A nanobody against an archaeal NifU domain

A methionine on one of the target's helices sits at the centre of this site, surrounded by side chains from the binder's loops and framework. The target is an archaeal NifU C-terminal domain-containing protein, from a family involved in iron-sulfur cluster assembly.

Target sequence: MVDKQLILDSVGPVQAVLDAHDGVVNVIDTTDGIISISLEGGCTGCSATPMTAMQIYYSLMKLDVVNDVLFVNGELPAYMRAFIDDKIGGEASQ

Starting nanobody, numbered sequentially rather than by an antibody scheme: QVQLVESGGGLVQAGGSLRLSCAASGSISSFFAVGWYRQAPGKQRELVAAILLYDDTFYADSVKGRFTLSRDNAKNTVYLQMNSLKPEDTAVYYCNVDDGRDYWGQGTQVTVSS

Structure prediction before any mutation:
Amino acid sequence: MVDKQLILDSVGPVQAVLDAHDGVVNVIDTTDGIISISLEGGCTGCSATPMTAMQIYYSLMKLDVVNDVLFVNGELPAYMRAFIDDKIGGEASQ
Amino acid sequence: QVQLVESGGGLVQAGGSLRLSCAASGSISSFFAVGWYRQAPGKQRELVAAILLYDDTFYADSVKGRFTLSRDNAKNTVYLQMNSLKPEDTAVYYCNVDDGRDYWGQGTQVTVSS
Repeated sequence: MVDKQLILDSVGPVQAVLDAHDGVVNVIDTTDGIISISLEGGCTGCSATPMTAMQIYYSLMKLDVVNDVLFVNGELPAYMRAFIDDKIGGEASQ
Repeated sequence: QVQLVESGGGLVQAGGSLRLSCAASGSISSFFAVGWYRQAPGKQRELVAAILLYDDTFYADSVKGRFTLSRDNAKNTVYLQMNSLKPEDTAVYYCNVDDGRDYWGQGTQVTVSS
């Protein structure tokens, strides 16, 4: 069972940044270590959410209990996800 | 409201170096992410390099080992040091900062001749 508080703690710093613009990181589901996320609120210039999504993805995928992270509104472009997957894979080799 | 001004672009021969600067009108320490995108003619804009929370740094595979992203919070400036430039690096480079909303510079042209 994935500890939801651990997930909430890991995204807390991102949520703090979004609070200034009425943005919300929603943790929709944690079943089987697959964390479903939506980014809601004050999105002006939707390209800003890709870096927010990058940070969330990076923070959560480093947790042993997390098997995958899905952004239900497509906030994380595939090529940016690949950048993070490569960095995590490189860190694991060291 | 923040304004970003890029500089340092230009024409350079392959193998050369350029340093791009992005001066912000406000404090960049209030942004959780800073970085650079680029867009070549007829192509989609792509992320080149970013610094996120905790100073975690990410680079596109095509620039790893050649480009270095840094920031100077005291001067509200973001830098991209580009070494070993290739013709494939030719693009308009855009500074980007993000506090939950993104902010963009006007772009600076980098042209690498073979």

All structures and outcomes here are computed predictions, unverified by experiment.

That methionine, target M51, initially touched binder F32, A33, Y37, L52 and D98. CDR2 stretched from target P13 across Q55 and Y58 to K87, CDR3 reached target H21, and framework L47 lay against target M54, Y79, M80 and F83.

The first candidate carried A33I/L52V/L53W/D98K, and predicted binding was much weaker than for the start. No reliable pose emerged. Binder A33, L52 and D98 had all touched target M51, and L53 had rested on target P13 and Q55. Added bulk or the reversed charge could have disturbed this arrangement.

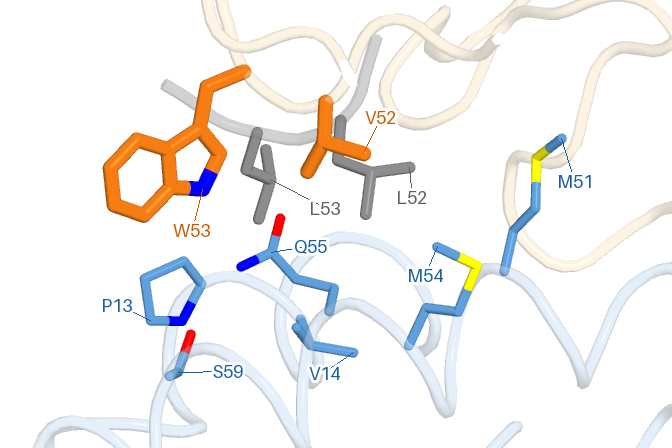
L53W and L52V laid onto the earlier pose near target P13, M51 and Q55, with old side chains gray, new ones orange and target residues blue. Dashes in these pictures mark polar contacts in a single prediction; the text counts only contacts that most of the models share.

With F32L/T57E/F58Y/G100Q, the modelled interface deteriorated, and the binder's placement was uncertain. Binder F58 had lain among target M54, Y58, I84 and K87, where a hydroxyl might be awkward. Binder G100, close to target V17, L18 and H21, may have had little room for glutamine.

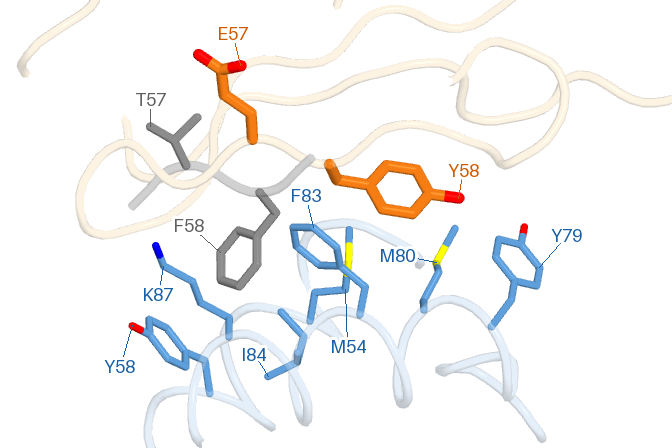
F58Y and T57E near target M54, Y58, I84 and K87.

L53I/D56P/D99T/D102S also gave weaker predicted binding. Binder I53 kept the backbone hydrogen bond to target Q55 but lost P13, and T99 gave up aspartate's hydrogen bonds to target H21. Binder P56 gained target K87 and S102 gained target S47, but the pose shifted, separating framework L47 from target Y79. The losses presumably outweighed the gains.

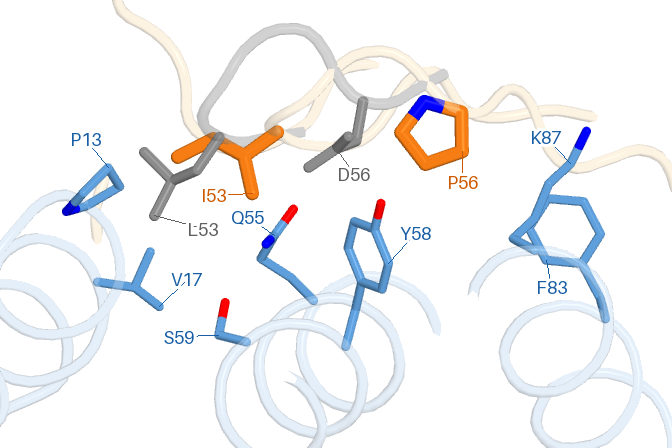
L53I and D56P near target P13, Q55, Y58 and K87.

The modelled interface improved with F32L/D56E/F58I, which became the best design so far. In CDR1, L32 left target M51 and settled against V14, V17 and T52, a mostly nonpolar patch suited to leucine. In CDR2, the longer E56 hydrogen-bonded to target Y58 and formed a salt bridge with K87, despite the like charge of E91 nearby. The smaller I58 retained target I84 and K87. Better fit and charge pairing are both plausible explanations, and the changes cannot be credited separately.

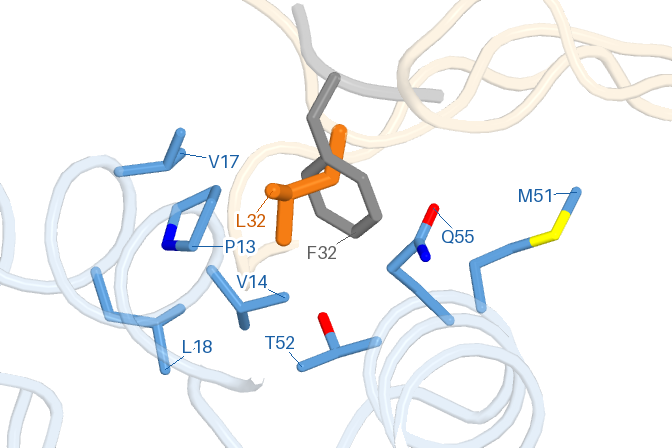
F32L among target V14, V17, M51 and T52.

Y54H/D55G left predicted binding about the same and was not kept. Binder H54 leaned on target P13, which the tyrosine had by then only grazed, while position 55 had no lasting contact either way. Binder E56 lost its salt bridge, perhaps offsetting any gain.

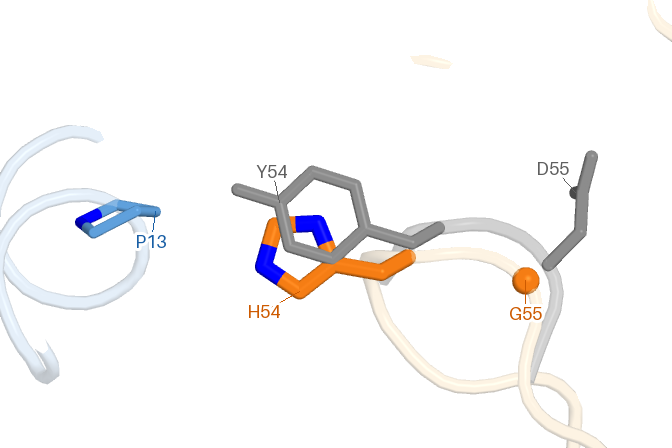
Y54H and D55G beside target P13.

A33V/R101Q likewise made little difference to the modelled interface and was set aside. Binder V33 touched target M51 as alanine had. Binder Q101 lost arginine's hydrogen bond to target H21 but stayed against the ring and reached C43, suggesting that this bond was dispensable.

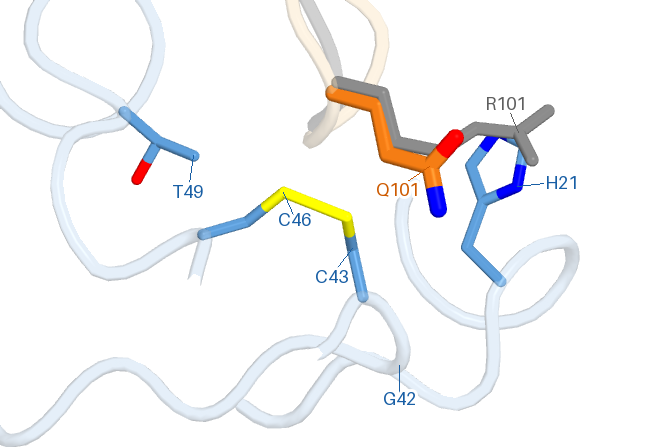
R101Q near target H21, C43 and C46.

Predicted binding became far weaker with S30M/E56I/I58E/N96Q, for which no dependable pose was found. Binder I56 could not reproduce glutamate's polar bonds to target Y58 and K87, and E58 would bring a charge against the nonpolar target I84. Either might be costly, whereas binder positions 30 and 96 had been peripheral.

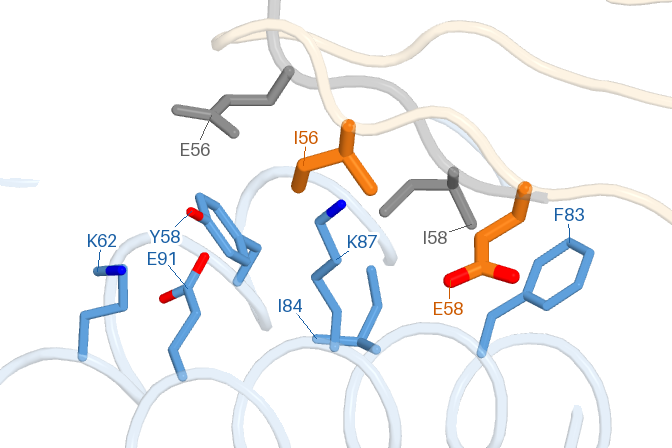
E56I and I58E near target Y58, I84 and K87.

For A33R/N96G/D98Y, the modelled interface deteriorated sharply, leaving no trustworthy pose. In the best design so far, binder D98 hydrogen-bonded to target T49 and T52 while touching M51. Tyrosine would struggle to mimic that compact carboxylate, and arginine at binder position 33 may have crowded the same methionine.

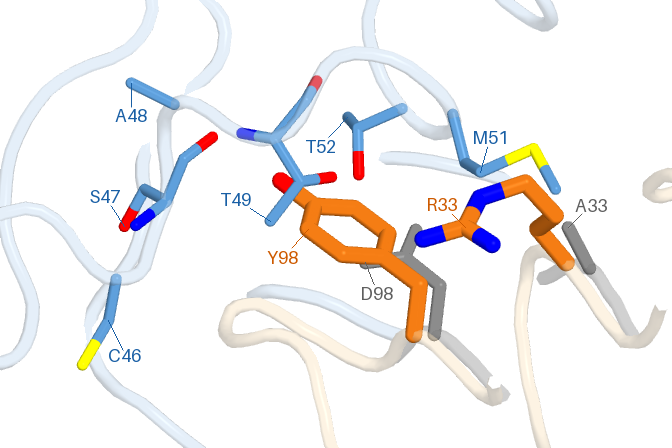
D98Y and A33R laid onto the earlier pose near target T49, M51 and T52.

L53N/Y54F/D98T/D99S made predicted binding much weaker, again without a settled pose. Shorter, neutral side chains replaced the CDR3 aspartates that had bonded to target T49, T52 and H21, and may not have reached those partners. Binder N53 also offered less nonpolar surface to target P13 than leucine.

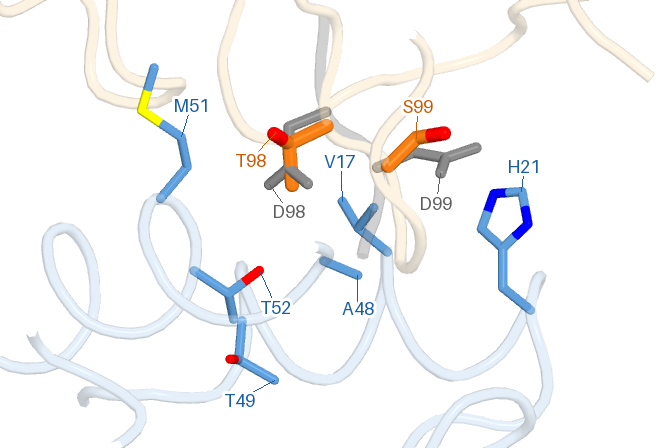
D98T and D99S near target H21, T49 and T52.

S30N/A50S/E56Y/R101K brought a large deterioration in the modelled interface, and the pose was unresolved. Binder S50 would put a hydroxyl where alanine had met target M51, and Y56 removed the charge that had paired with target K87. Both are possible causes.

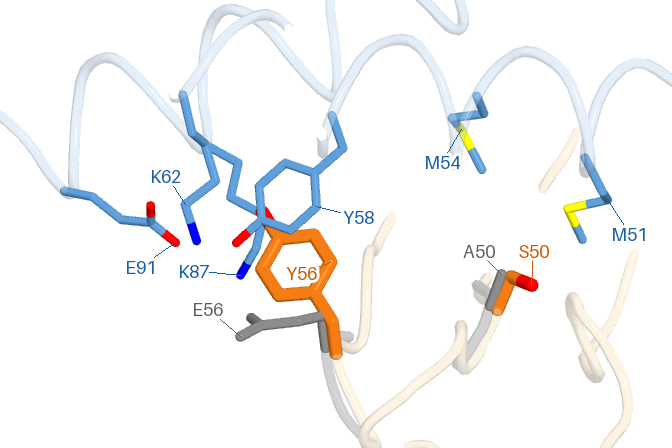
E56Y and A50S laid onto the earlier pose near target M51, Y58 and K87.

With F31Y/A33T/D55G/D102S, predicted binding was stronger, and this became the best design so far. Binder T33 stayed on target M51, S102 only brushed target T49, and Y31 and G55 made no persistent contact. Elsewhere, binder L52 moved from target Q55 to Y58 and Y54 settled on target P13, while E56 lost its hydrogen bond to target Y58. These contacts do not readily explain the gain.

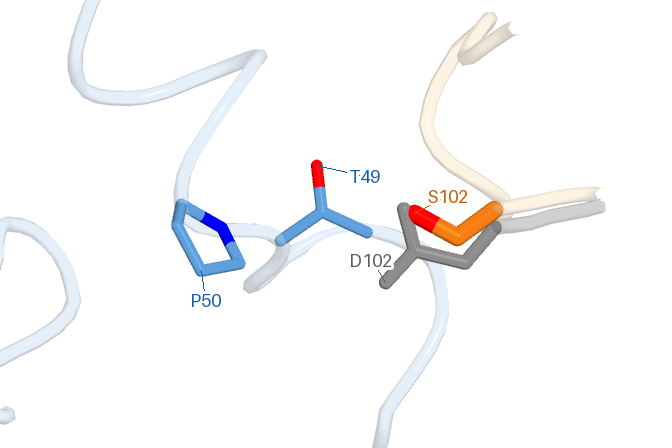
D102S beside target T49 and P50.

L52V/L53V/D99R/S102Y led to far weaker predicted binding and no credible pose. Valines shortened the CDR2 side chains that had reached target Y58, P13 and Q55. Arginine replaced binder D99, the hydrogen-bond partner of target H21, and the opposite charge may have suited that histidine poorly.

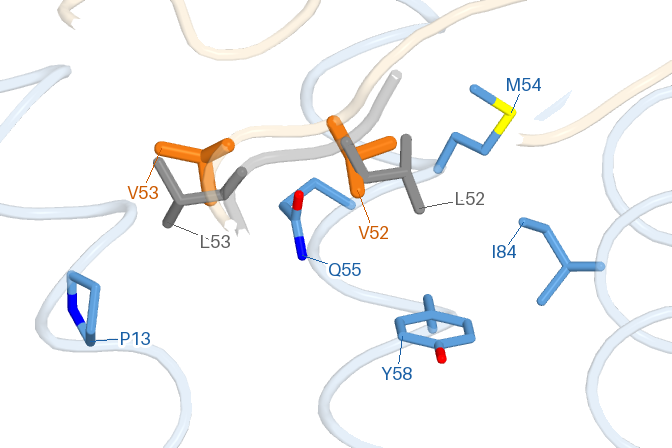
L53V and L52V laid onto the earlier pose near target P13, Q55 and Y58.

A50V/R101K improved the modelled interface and was carried forward. Binder A50 had by now only skimmed target M51 and M54, whereas valine rested against M54, plausibly filling a small nonpolar gap. Binder K101 lay along target H21 and C46 without arginine's hydrogen bond. Binder W104 gained target M51, though L47 lost both M51 and M54. R101K had also appeared in a much poorer candidate, so neither change can take sole credit.

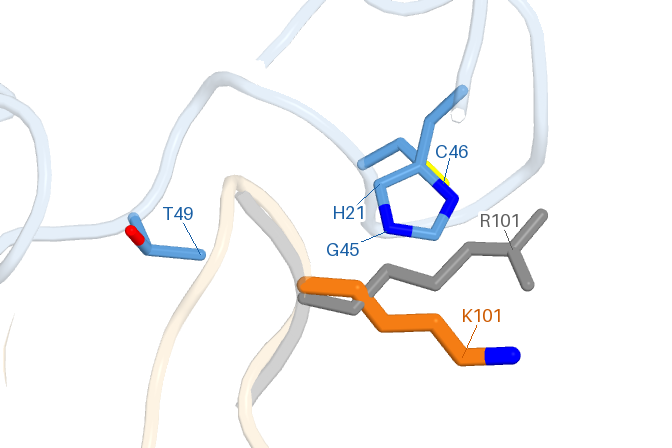
R101K near target H21 and C46.

The modelled interface deteriorated greatly with L32Y/K101R/S102D, and no pose could be trusted. Positions 101 and 102 merely returned to residues tolerated earlier, so suspicion falls on binder Y32. It may be too large or polar for the patch at target V14, V17 and T52, although the reversions could have contributed.

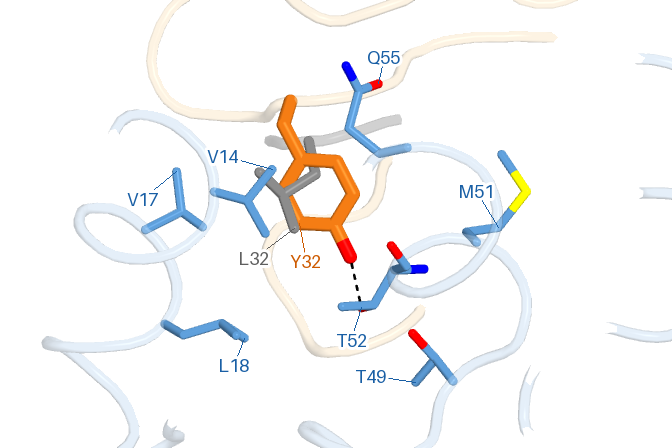
L32Y among target V14, V17, L18 and T52.

S30D/L53V/D98V gave much weaker predicted binding, with the binder's position undetermined. The side chain of binder V98 could not hydrogen-bond to target T49 or T52, V53 had less reach toward target P13, and D30 put a charge near target V17. Any of these might have contributed.

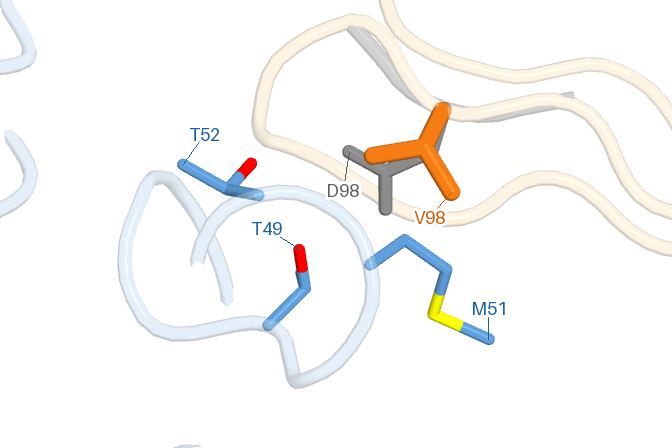
D98V laid onto the earlier pose near target T49, M51 and T52.

With L52K/D99G/G100Y/S102L, the modelled interface deteriorated severely and no convincing pose remained. Binder G100 had made a backbone hydrogen bond with target S47, a close approach that tyrosine might obstruct. Binder G99 removed the side chain bonded to target H21, and K52 put a charge where leucine had met target Y58.

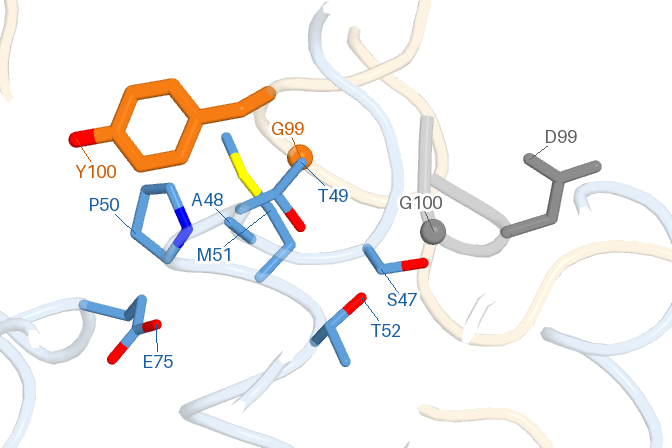
G100Y and D99G laid onto the earlier pose near target S47, T49 and M51.

The best design overall was the A50V/R101K candidate, which differed from the start by F31Y/F32L/A33T/A50V/D55G/D56E/F58I/R101K/D102S. Its predicted binding was far stronger, though its modelled interface was only moderately certain.

Final sequence: QVQLVESGGGLVQAGGSLRLSCAASGSISSYLTVGWYRQAPGKQRELVAVILLYGETIYADSVKGRFTLSRDNAKNTVYLQMNSLKPEDTAVYYCNVDDGKSYWGQGTQVTVSS

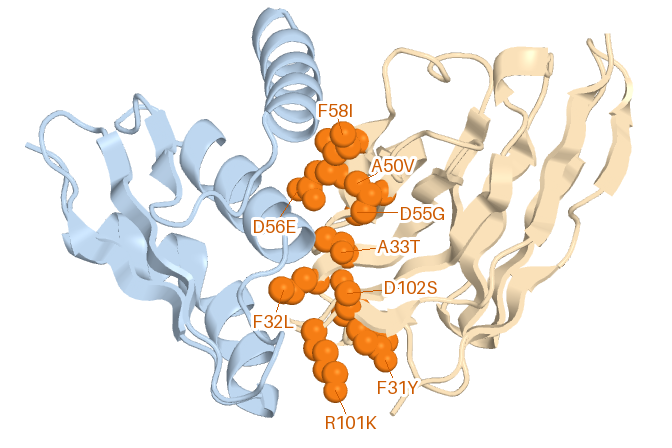
The whole final complex, with the target pale blue, the binder pale orange and side chains that differ from the start as orange spheres.

The predictions favor compact side chains against the target's methionines: alanine, valine or threonine at binder position 33 on M51, flanked by framework Y37 and W104, and valine at 50 on M54. They favor aliphatic packing nearby, with binder L32 on target V14 and V17, L52 on Y58, L53 on P13 and Q55, and I58 on F83 and K87. Framework L47 covers target Y79 and M80. Glutamate appears suitable at binder position 56, although its salt bridge did not persist.

In CDR3, the predictions favor binder D98 for target T49 and T52, D99 for H21, glycine at 100 beside S47, and a long polar side chain at 101. They argue against bulky residues at binder positions 33 and 100, tyrosine at 32, charges at 52 or 58, and replacing L53 or either aspartate. Because every candidate combined changes, these preferences remain inferences.